# Mutating a minibinder against an isochorismatase-like protein

The target is an isochorismatase-like domain-containing protein from Actinomycetes.

Target sequence: MAAEAATGNERRATGDGGPVDPNRWALLTIDVQNDFVRADGPGTIAGTEALLPAMARAAAGFRTAGLPVFHLVRLYLPDGSNAERCRRASIAAGLRLVCPGSDGSQLHPTLAPPGGGVRLDERALLAGATQRVGPREWVLFKPRWGGFYATRLADELRALGVGTVAVVGANFPNCPRTTVYEASERDFDVVVVADAISRIYPRGLAECRDIGARVLDTGELLEALAALTGTAATAWPGG

Starting minibinder: MARQLTLDDLLELEELSQTSPEMRRVQDKFDRALDEIEENGGGGDDEALDRAFEDFYEEADEVLRRHRRR

In silico complex, binder last:
Amino acid sequence: MAAEAATGNERRATGDGGPVDPNRWALLTIDVQNDFVRADGPGTIAGTEALLPAMARAAAGFRTAGLPVFHLVRLYLPDGSNAERCRRASIAAGLRLVCPGSDGSQLHPTLAPPGGGVRLDERALLAGATQRVGPREWVLFKPRWGGFYATRLADELRALGVGTVAVVGANFPNCPRTTVYEASERDFDVVVVADAISRIYPRGLAECRDIGARVLDTGELLEALAALTGTAATAWPGG
Amino acid sequence: MARQLTLDDLLELEELSQTSPEMRRVQDKFDRALDEIEENGGGGDDEALDRAFEDFYEEADEVLRRHRRR
């Protein structure tokens, strides 16, 4: 009988947070910081600057829909002590990349919430705090590749009732891809916004689909957001 | 400076990687370049990584052009 549930020993089912709603979406922007985006920075990721318009459209869509936006950021201490093992040597040798206190560590202005003037509270972020930067918009420091590892992201998303995360940012082989798998591991539905993540390649995208992620471009994302508000027919005819 | 690949391009290239020897060679070259970067210390070599992606996008776009011309 296929009715036998394999849930008898699932501790998450008995002790996890409140319900997760697949129709409640949040946007995750990954590492969209000046040092990774600007063409002549110390950690420029080629192709990312060209995708800023798509990332900005995604963020604007979520803000207009009243849905949460989380900016996940890296911050490297100059002594390399909080870096991934593969980056420690170059940082210790003098690479200054998204350093606390620098302009390079700040969100690229194109992604910043309307109204401007947002500066990262890097000390609080490094201590694990969530920084609110807009009505439903926050920043979190991620100590490694993925947005969930050793962060409060999952708790914050569940407290907001979020069941689906859409991912944009830089760059697909590393932080965004890791975040997709981490979200899937935590039973979030995942949307990969393929024209808003730098360095996407065909096999990597196919692998995300194999674990159930939806793949949309930004136009399709905005259509999906309109459908979630339940107003697509009335919103469009009235202009 | 390789052009930006669309979602449709990426999906077609994935199919071609399973049916086209030309695309398999492009994919294999890319995989080897990434393996070589990993063997030489990993994520600190941004120039080599940039080169690998630039080469891949350029070569993959060429495969798309040839395939679409038949």
């Amino acid at each position: 009988m296929a009715a036998e549930a394999a849930t008898g020993n699932e501790r998450r089912a008995t002790g996890d947070g409140g319900p997760v709603d697949p129709n409640r979406w949040a946007l995750l922007t990954i590492d969209v910081q000046n040092d990774f985006v600007r063409a002549d920075g110390p950690g420029t990721i080629a192709g990312t600057e060209a995708l800023l318009p798509a990332m900005a459209r995604a963020a604007a869509g979520f803000r207009t829909a009243g849905l949460p936006v989380f900016h996940l950021v890296r911050l490297y201490l100059p002594d390399g002590s909080n870096a991934e093992r593969c980056r420690r040597a170059s940082i210790a040798a003098g690479l200054r990349l998204v350093c606390p206190g620098s302009d390079g560590s700040q969100l690229h202005p194109t992604l910043a919430p309307p109204g401007g003037g947002v500066r990262l509270d890097e000390r609080a972020l490094l201590a694990g705090a969530t920084q609110r930067v807009g009505p439903r918009e926050w920043v979190l420091f991620k100590p490694r590749w993925g947005g969930f590892y050793a962060t409060r992201l999952a708790d914050e998303l569940r407290a907001l009732g979020v069941g689906t995360v859409a991912v944009v940012g830089a760059n697909f082989p590393n932080c965004p891809r890791t975040t997709v798998y981490e979200a899937s591991e935590r039973d979030f539905d995942v949307v990969v916004v393929a024209d808003a993540i730098s360095r996407i390649y065909p096999r990597g995208l196919a692998e995300c689909r194999d674990i159930g992620a939806r793949v949309l471009d930004t136009g399709e994302l905005l259509e999906a957001l309109a459908a979630l508000t339940g107003t697509a027919a009335t919103a469009w005819p009235g202009g | 400076m390789a052009r930006q690949l669309t979602l449709d391009d990426l999906l077609e290239l994935e199919e071609l990687s399973q049916t086209s020897p030309e695309m398999r060679r492009v994919q294999d070259k890319f995989d080897r370049a990434l393996d070589e970067i990993e063997e030489n210390g990993g994520g600190g070599d941004d120039e080599a990584l940039d080169r690998a992606f630039e080469d891949f996008y350029e070569e993959a776009d060429e495969v798309l052009r040839r395939h679409r011309r038949r």

All structures and binding effects here are computed, and experiments might show something different.

## Candidate 1: F30Y/G41S/D50E

Binder F30 rests against target Y201, G41 lies in a loop without lasting contact, and D50 forms a salt bridge with target R199.

Predicted affinity falls sharply, so the starting design remains the parent. The model cannot place this candidate reliably. An added hydroxyl or a longer acid may fit poorly, but the mutations cannot be judged separately.

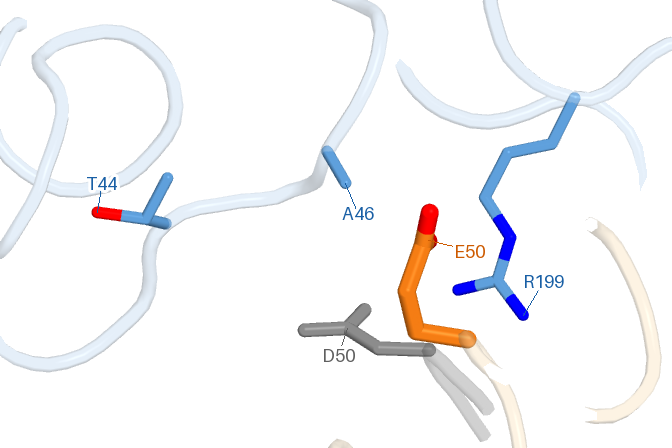
D50E near target T44, A46 and R199, with the old side chain gray, the new one orange and target residues blue. These views use one predicted model apiece and draw its polar contacts as dashes; the text follows the consensus of the predictions, so the two can differ.

## Candidate 2: Q4E/L7Y

Binder Q4, in a loop, touches target L51. L7, on helix 1, lies against target A194, V215 and L216.

This candidate comes out ahead in the prediction and becomes the parent. E4 hydrogen-bonds to the backbone of target G47, while Y7 spreads over target A194, D195, I200, L205, V215 and D217. A large ring with a polar tip plausibly suits this partly greasy, partly acidic patch.

The pose also shifts. On helix 2, Q27, D31 and L34 now reach target P202, R203 and Y201, respectively, while helix 1 loses some contacts. Either mutation could drive the gain.

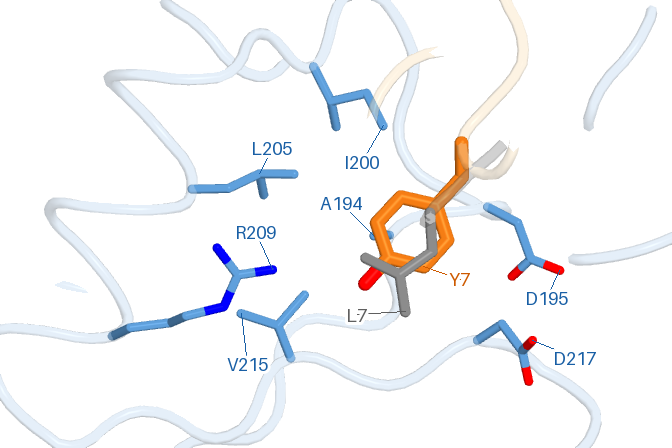
L7Y among target A194, D195, I200, L205, V215 and D217.

## Candidate 3: Y7H/F30M

Binder Y7 covers the patch around target I200 and V215, and F30, on helix 2, meets target Y201.

The calculation strongly disfavors the pair. H7 retains only target A194 and D217, M30 loses hold of the target, and binder Q27 leaves target P202. Lost hydrophobic contact at both sites is a likely cause.

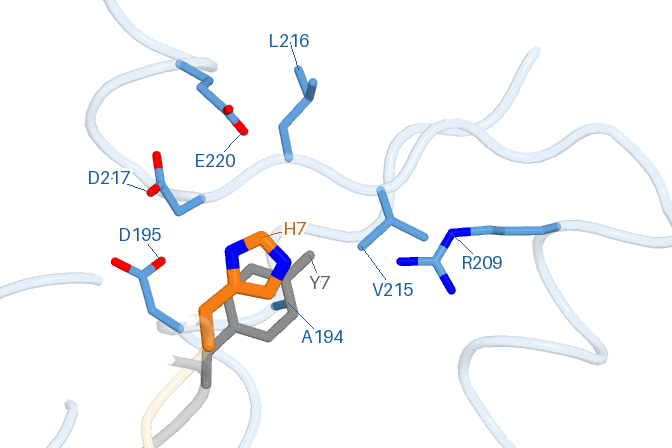
Y7H near target A194, D195, V215 and D217.

## Candidate 4: Y7Q/E14Y/D35E

Besides replacing the ring of binder Y7, this candidate alters salt bridges from E14 to target R209 and from D35 to target R203.

It ranks far lower, with no dependable binding geometry. Removing both an aromatic anchor and a charge partner could explain this, though the longer acid at 35 may contribute.

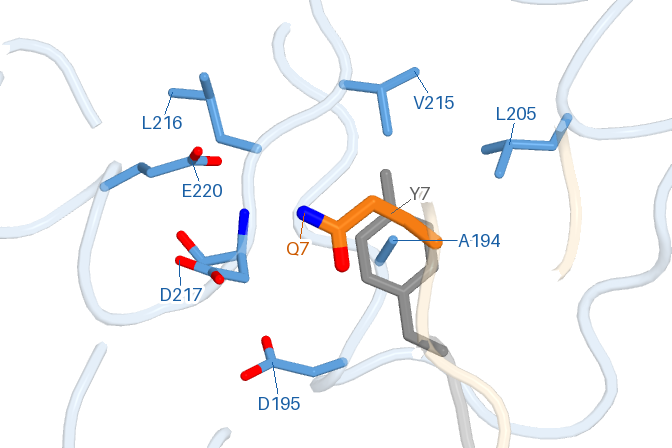
Y7Q near target A194, L205, V215 and D217.

## Candidate 5: D46N/L49I

On binder helix 3, D46 pairs with target R87 and L49 leans on target P173.

The predicted effect is strongly negative. Neutral N46 only grazes target R87, and I49, branched closer to its backbone, no longer holds target P173. These losses apparently outweigh a hydrogen bond gained between binder Y57 and the backbone of target I200.

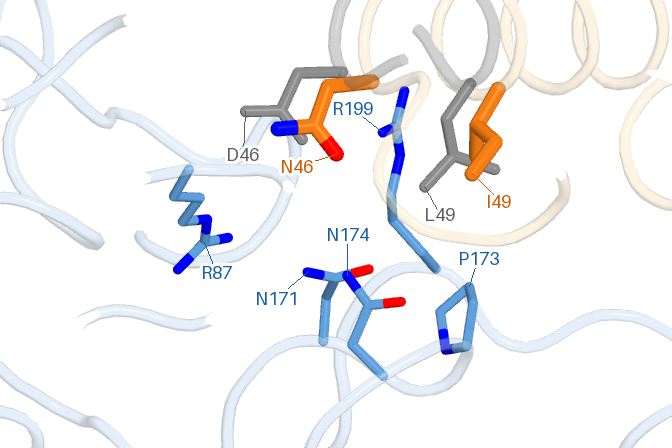
L49I and D46N near target R87, P173 and R199.

## Candidate 6: L10E/F53A

Binder L10 lies along target I200, Y201 and P202. F53 sits against target P173, R199 and Y201.

The candidate comes out far behind in the prediction, and its placement is uncertain. Putting a charge against a largely nonpolar surface while removing a neighboring ring probably undermines the center of the interface.

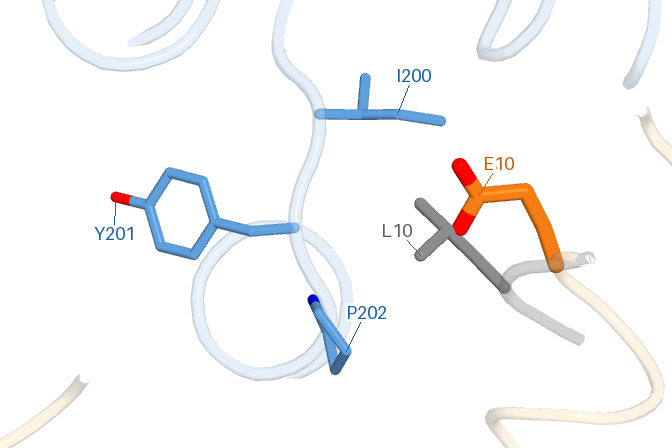
L10E, laid onto the parent's pose, beside target I200, Y201 and P202.

## Candidate 7: L10N/E62A

Binder L10 again starts against target I200, Y201 and P202, while E62, on helix 3, has no lasting target partner.

Predicted affinity rises, and both mutations are carried forward. N10 touches just target I200, and A62 stays off the interface. The contacts do not explain the gain, but position 10 evidently tolerates a neutral polar side chain.

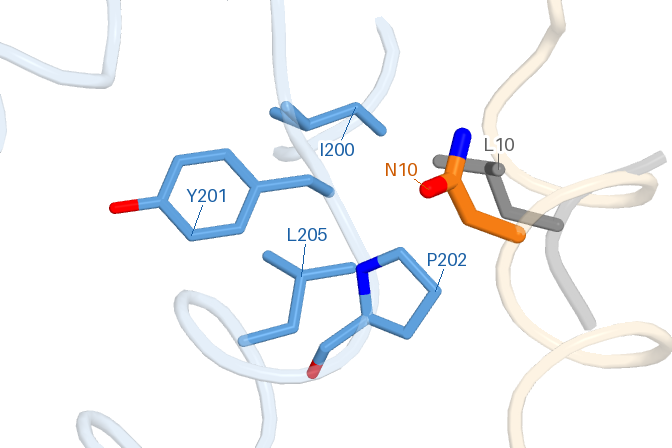
L10N beside target I200, Y201, P202 and L205.

## Candidate 8: G43L/D61E

Binder G43, in the loop before helix 3, brushes target W145 and N174. D61 does not engage the target.

The ranking hardly moves, and the parent stays. L43 settles against target P173 and makes a backbone hydrogen bond to target N174, while E61 finds no partner. New contacts need not improve a prediction.

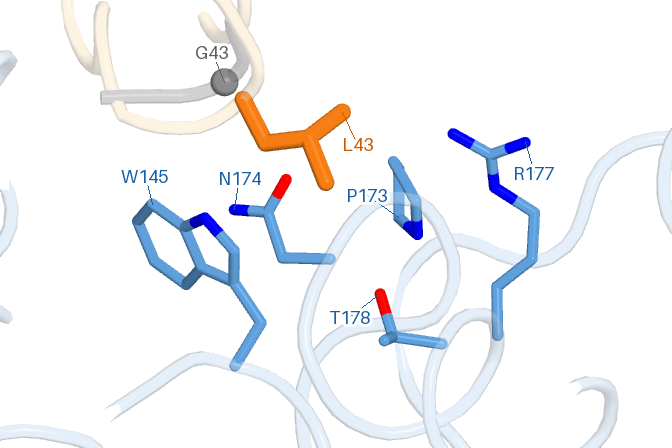
G43L near target W145, P173 and N174.

## Candidate 9: G42L/D46Q/E47A

Of these binder residues, only D46 has a steady partner, its salt bridge to target R87.

The calculation is essentially indifferent, so nothing is kept. Q46 touches target I45 and hydrogen-bonds to target N171, and the backbone of binder G44 bonds to target R87. These may offset the lost bridge. L42 and A47 remain unengaged.

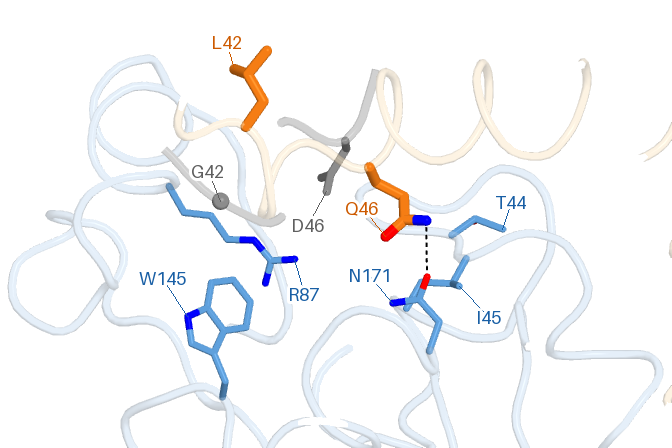
D46Q and G42L near target I45, R87 and N171.

## Candidate 10: N10G/L11R

Binder N10 contacts target I200, and L11 only skims target R209.

Predicted affinity falls steeply, and the model finds no convincing pose. Glycine may loosen helix 1, and the new arginine may repel target R209.

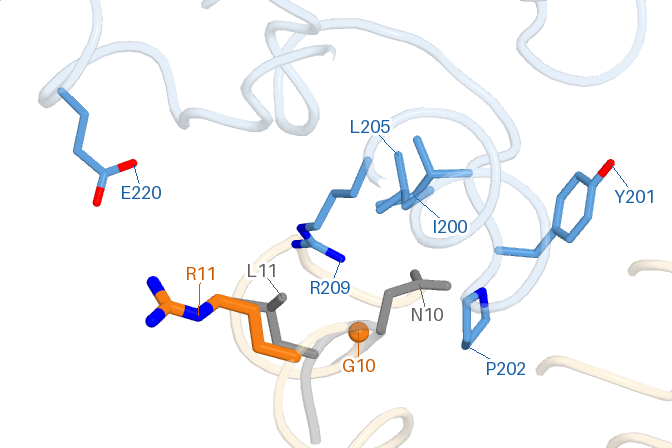
N10G and L11R near target I200, P202 and R209.

## Candidate 11: D31N/D55T

Binder D31 lies against target R203 and forms a salt bridge with it. D55 has no stable target contact.

The candidate ranks level with the parent and is set aside. N31 keeps the contact without the charge, T55 touches nothing steadily, and binder L13 gains contact with target P202. This bridge seems dispensable, perhaps because binder D35 also pairs with that arginine in the parent.

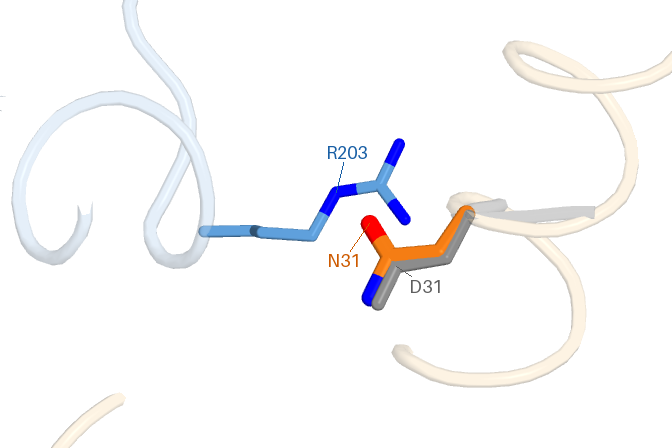
D31N beside target R203.

## Candidate 12: G43L/D46Q

Binder G43 lightly touches target W145 and N174, and D46 bridges to target R87.

The predicted effect is about neutral, leaving the parent in place. L43 again engages target P173 and N174, Q46 barely reaches target I45 and N171, and binder Y57 hydrogen-bonds to target R199. Losing the charge at 46 is tolerated a second time, so that loss alone probably does not explain candidate 5.

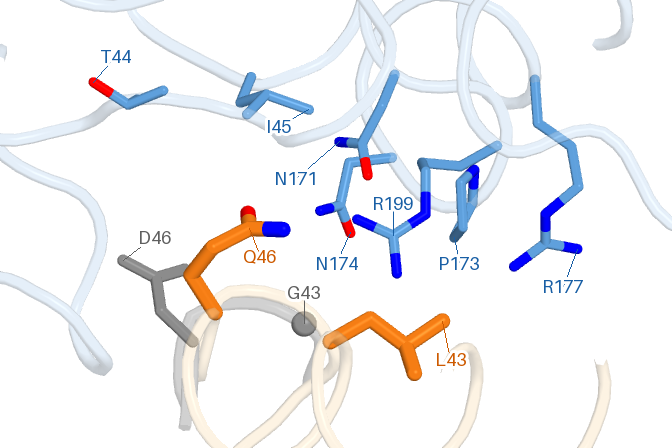
G43L and D46Q near target I45, N171, P173 and N174.

## Candidate 13: L13I/G43L/E47A

Binder L13, on helix 1, makes marginal contact with target P202, as G43 does with target W145 and N174. E47 has no steady partner.

The calculation favors this combination, which becomes the parent. I13 sits against target P202, L43 repeats its contacts with target P173 and N174, and A47 stays clear. G43L and E47A appeared earlier in neutral candidates, which hints that isoleucine's fit against the proline matters, although L13I is never tested alone.

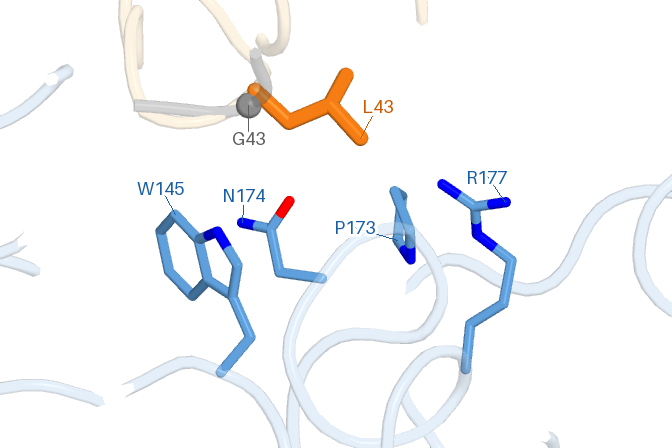
G43L near target W145, P173, N174 and R177.

## Candidate 14: D8A/S20N

Neither binder D8, on helix 1, nor S20, in the following loop, makes lasting target contact.

Predicted affinity is practically unchanged, and the parent is retained. The replacements also stay off the target, which probably explains their small effect.

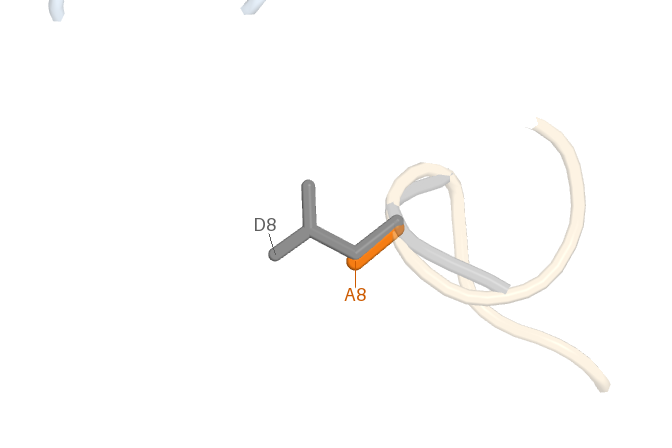
D8A, with no target residue close enough to be drawn.

## Candidate 15: N10G/D31E

In this parent, binder N10 touches target I200 and P202, and D31 bridges to target R203.

The candidate ranks much lower. G10 scarcely meets target P202, and E31 touches target R203 without the salt bridge. Binder E38 gains a bridge to target R177, but I13 leaves target P202, E14 loses target R209, and L43 loses its hydrogen bond. Since D31N was tolerated and both N10G candidates fare badly, glycine is the likelier cause.

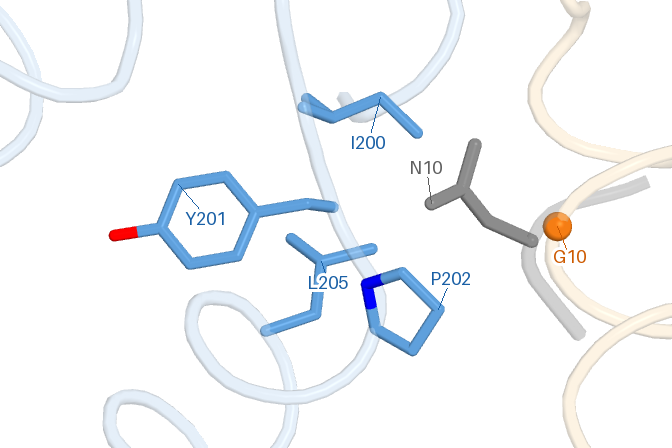
N10G beside target I200, Y201 and P202.

## Candidate 16: F30P/F53I

Binder F30 and F53 both contact target Y201, and F53 also meets target P173 and R199.

The predicted effect is large and negative, with no reliable pose. Proline probably distorts helix 2, and isoleucine lacks the flat ring of F53.

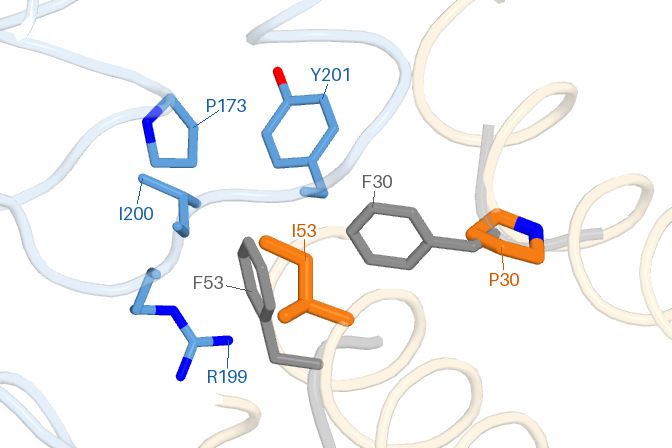
F53I and F30P near target P173, R199 and Y201.

## The final design

Candidate 13 is the best overall, ranking far above the start with a confidently predicted interface. It carries Q4E/L7Y/L10N/L13I/G43L/E47A/E62A.

Final sequence: MARELTYDDNLEIEELSQTSPEMRRVQDKFDRALDEIEENGGLGDDAALDRAFEDFYEEADAVLRRHRRR

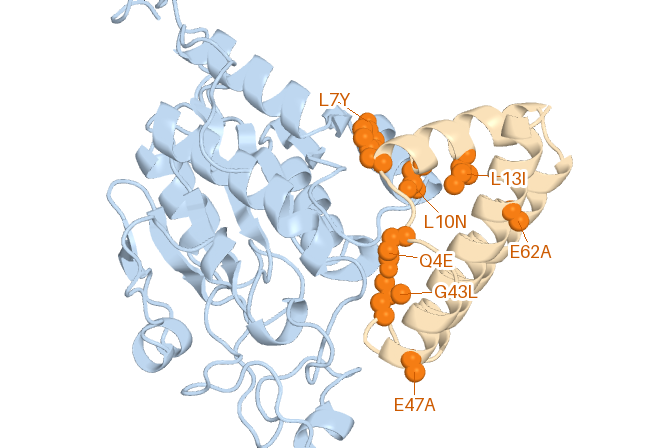
The final complex, with the target pale blue, the binder pale orange and side chains that differ from the start as orange spheres.

## What this target wants

The predictions favor nonpolar coverage of target I200, Y201, P202 and P173. Binder F30, L34 and F53 surround Y201; I13, Q27 and F56 meet P202; and L43, L49 and F53 cover P173. Tyrosine is preferred at binder position 7, spanning the patch around target A194 and V215, and asparagine serves at position 10.

Binder acids E14, D31, D35, D46 and D50 pair with target arginines, although neutral amides can be tolerated at 31 and 46.

The predictions argue against smaller residues at binder position 7, glycine at 10, replacing F30 or F53, and possibly isoleucine at 49. Each warning comes from combined mutations, so individual contributions remain inferences.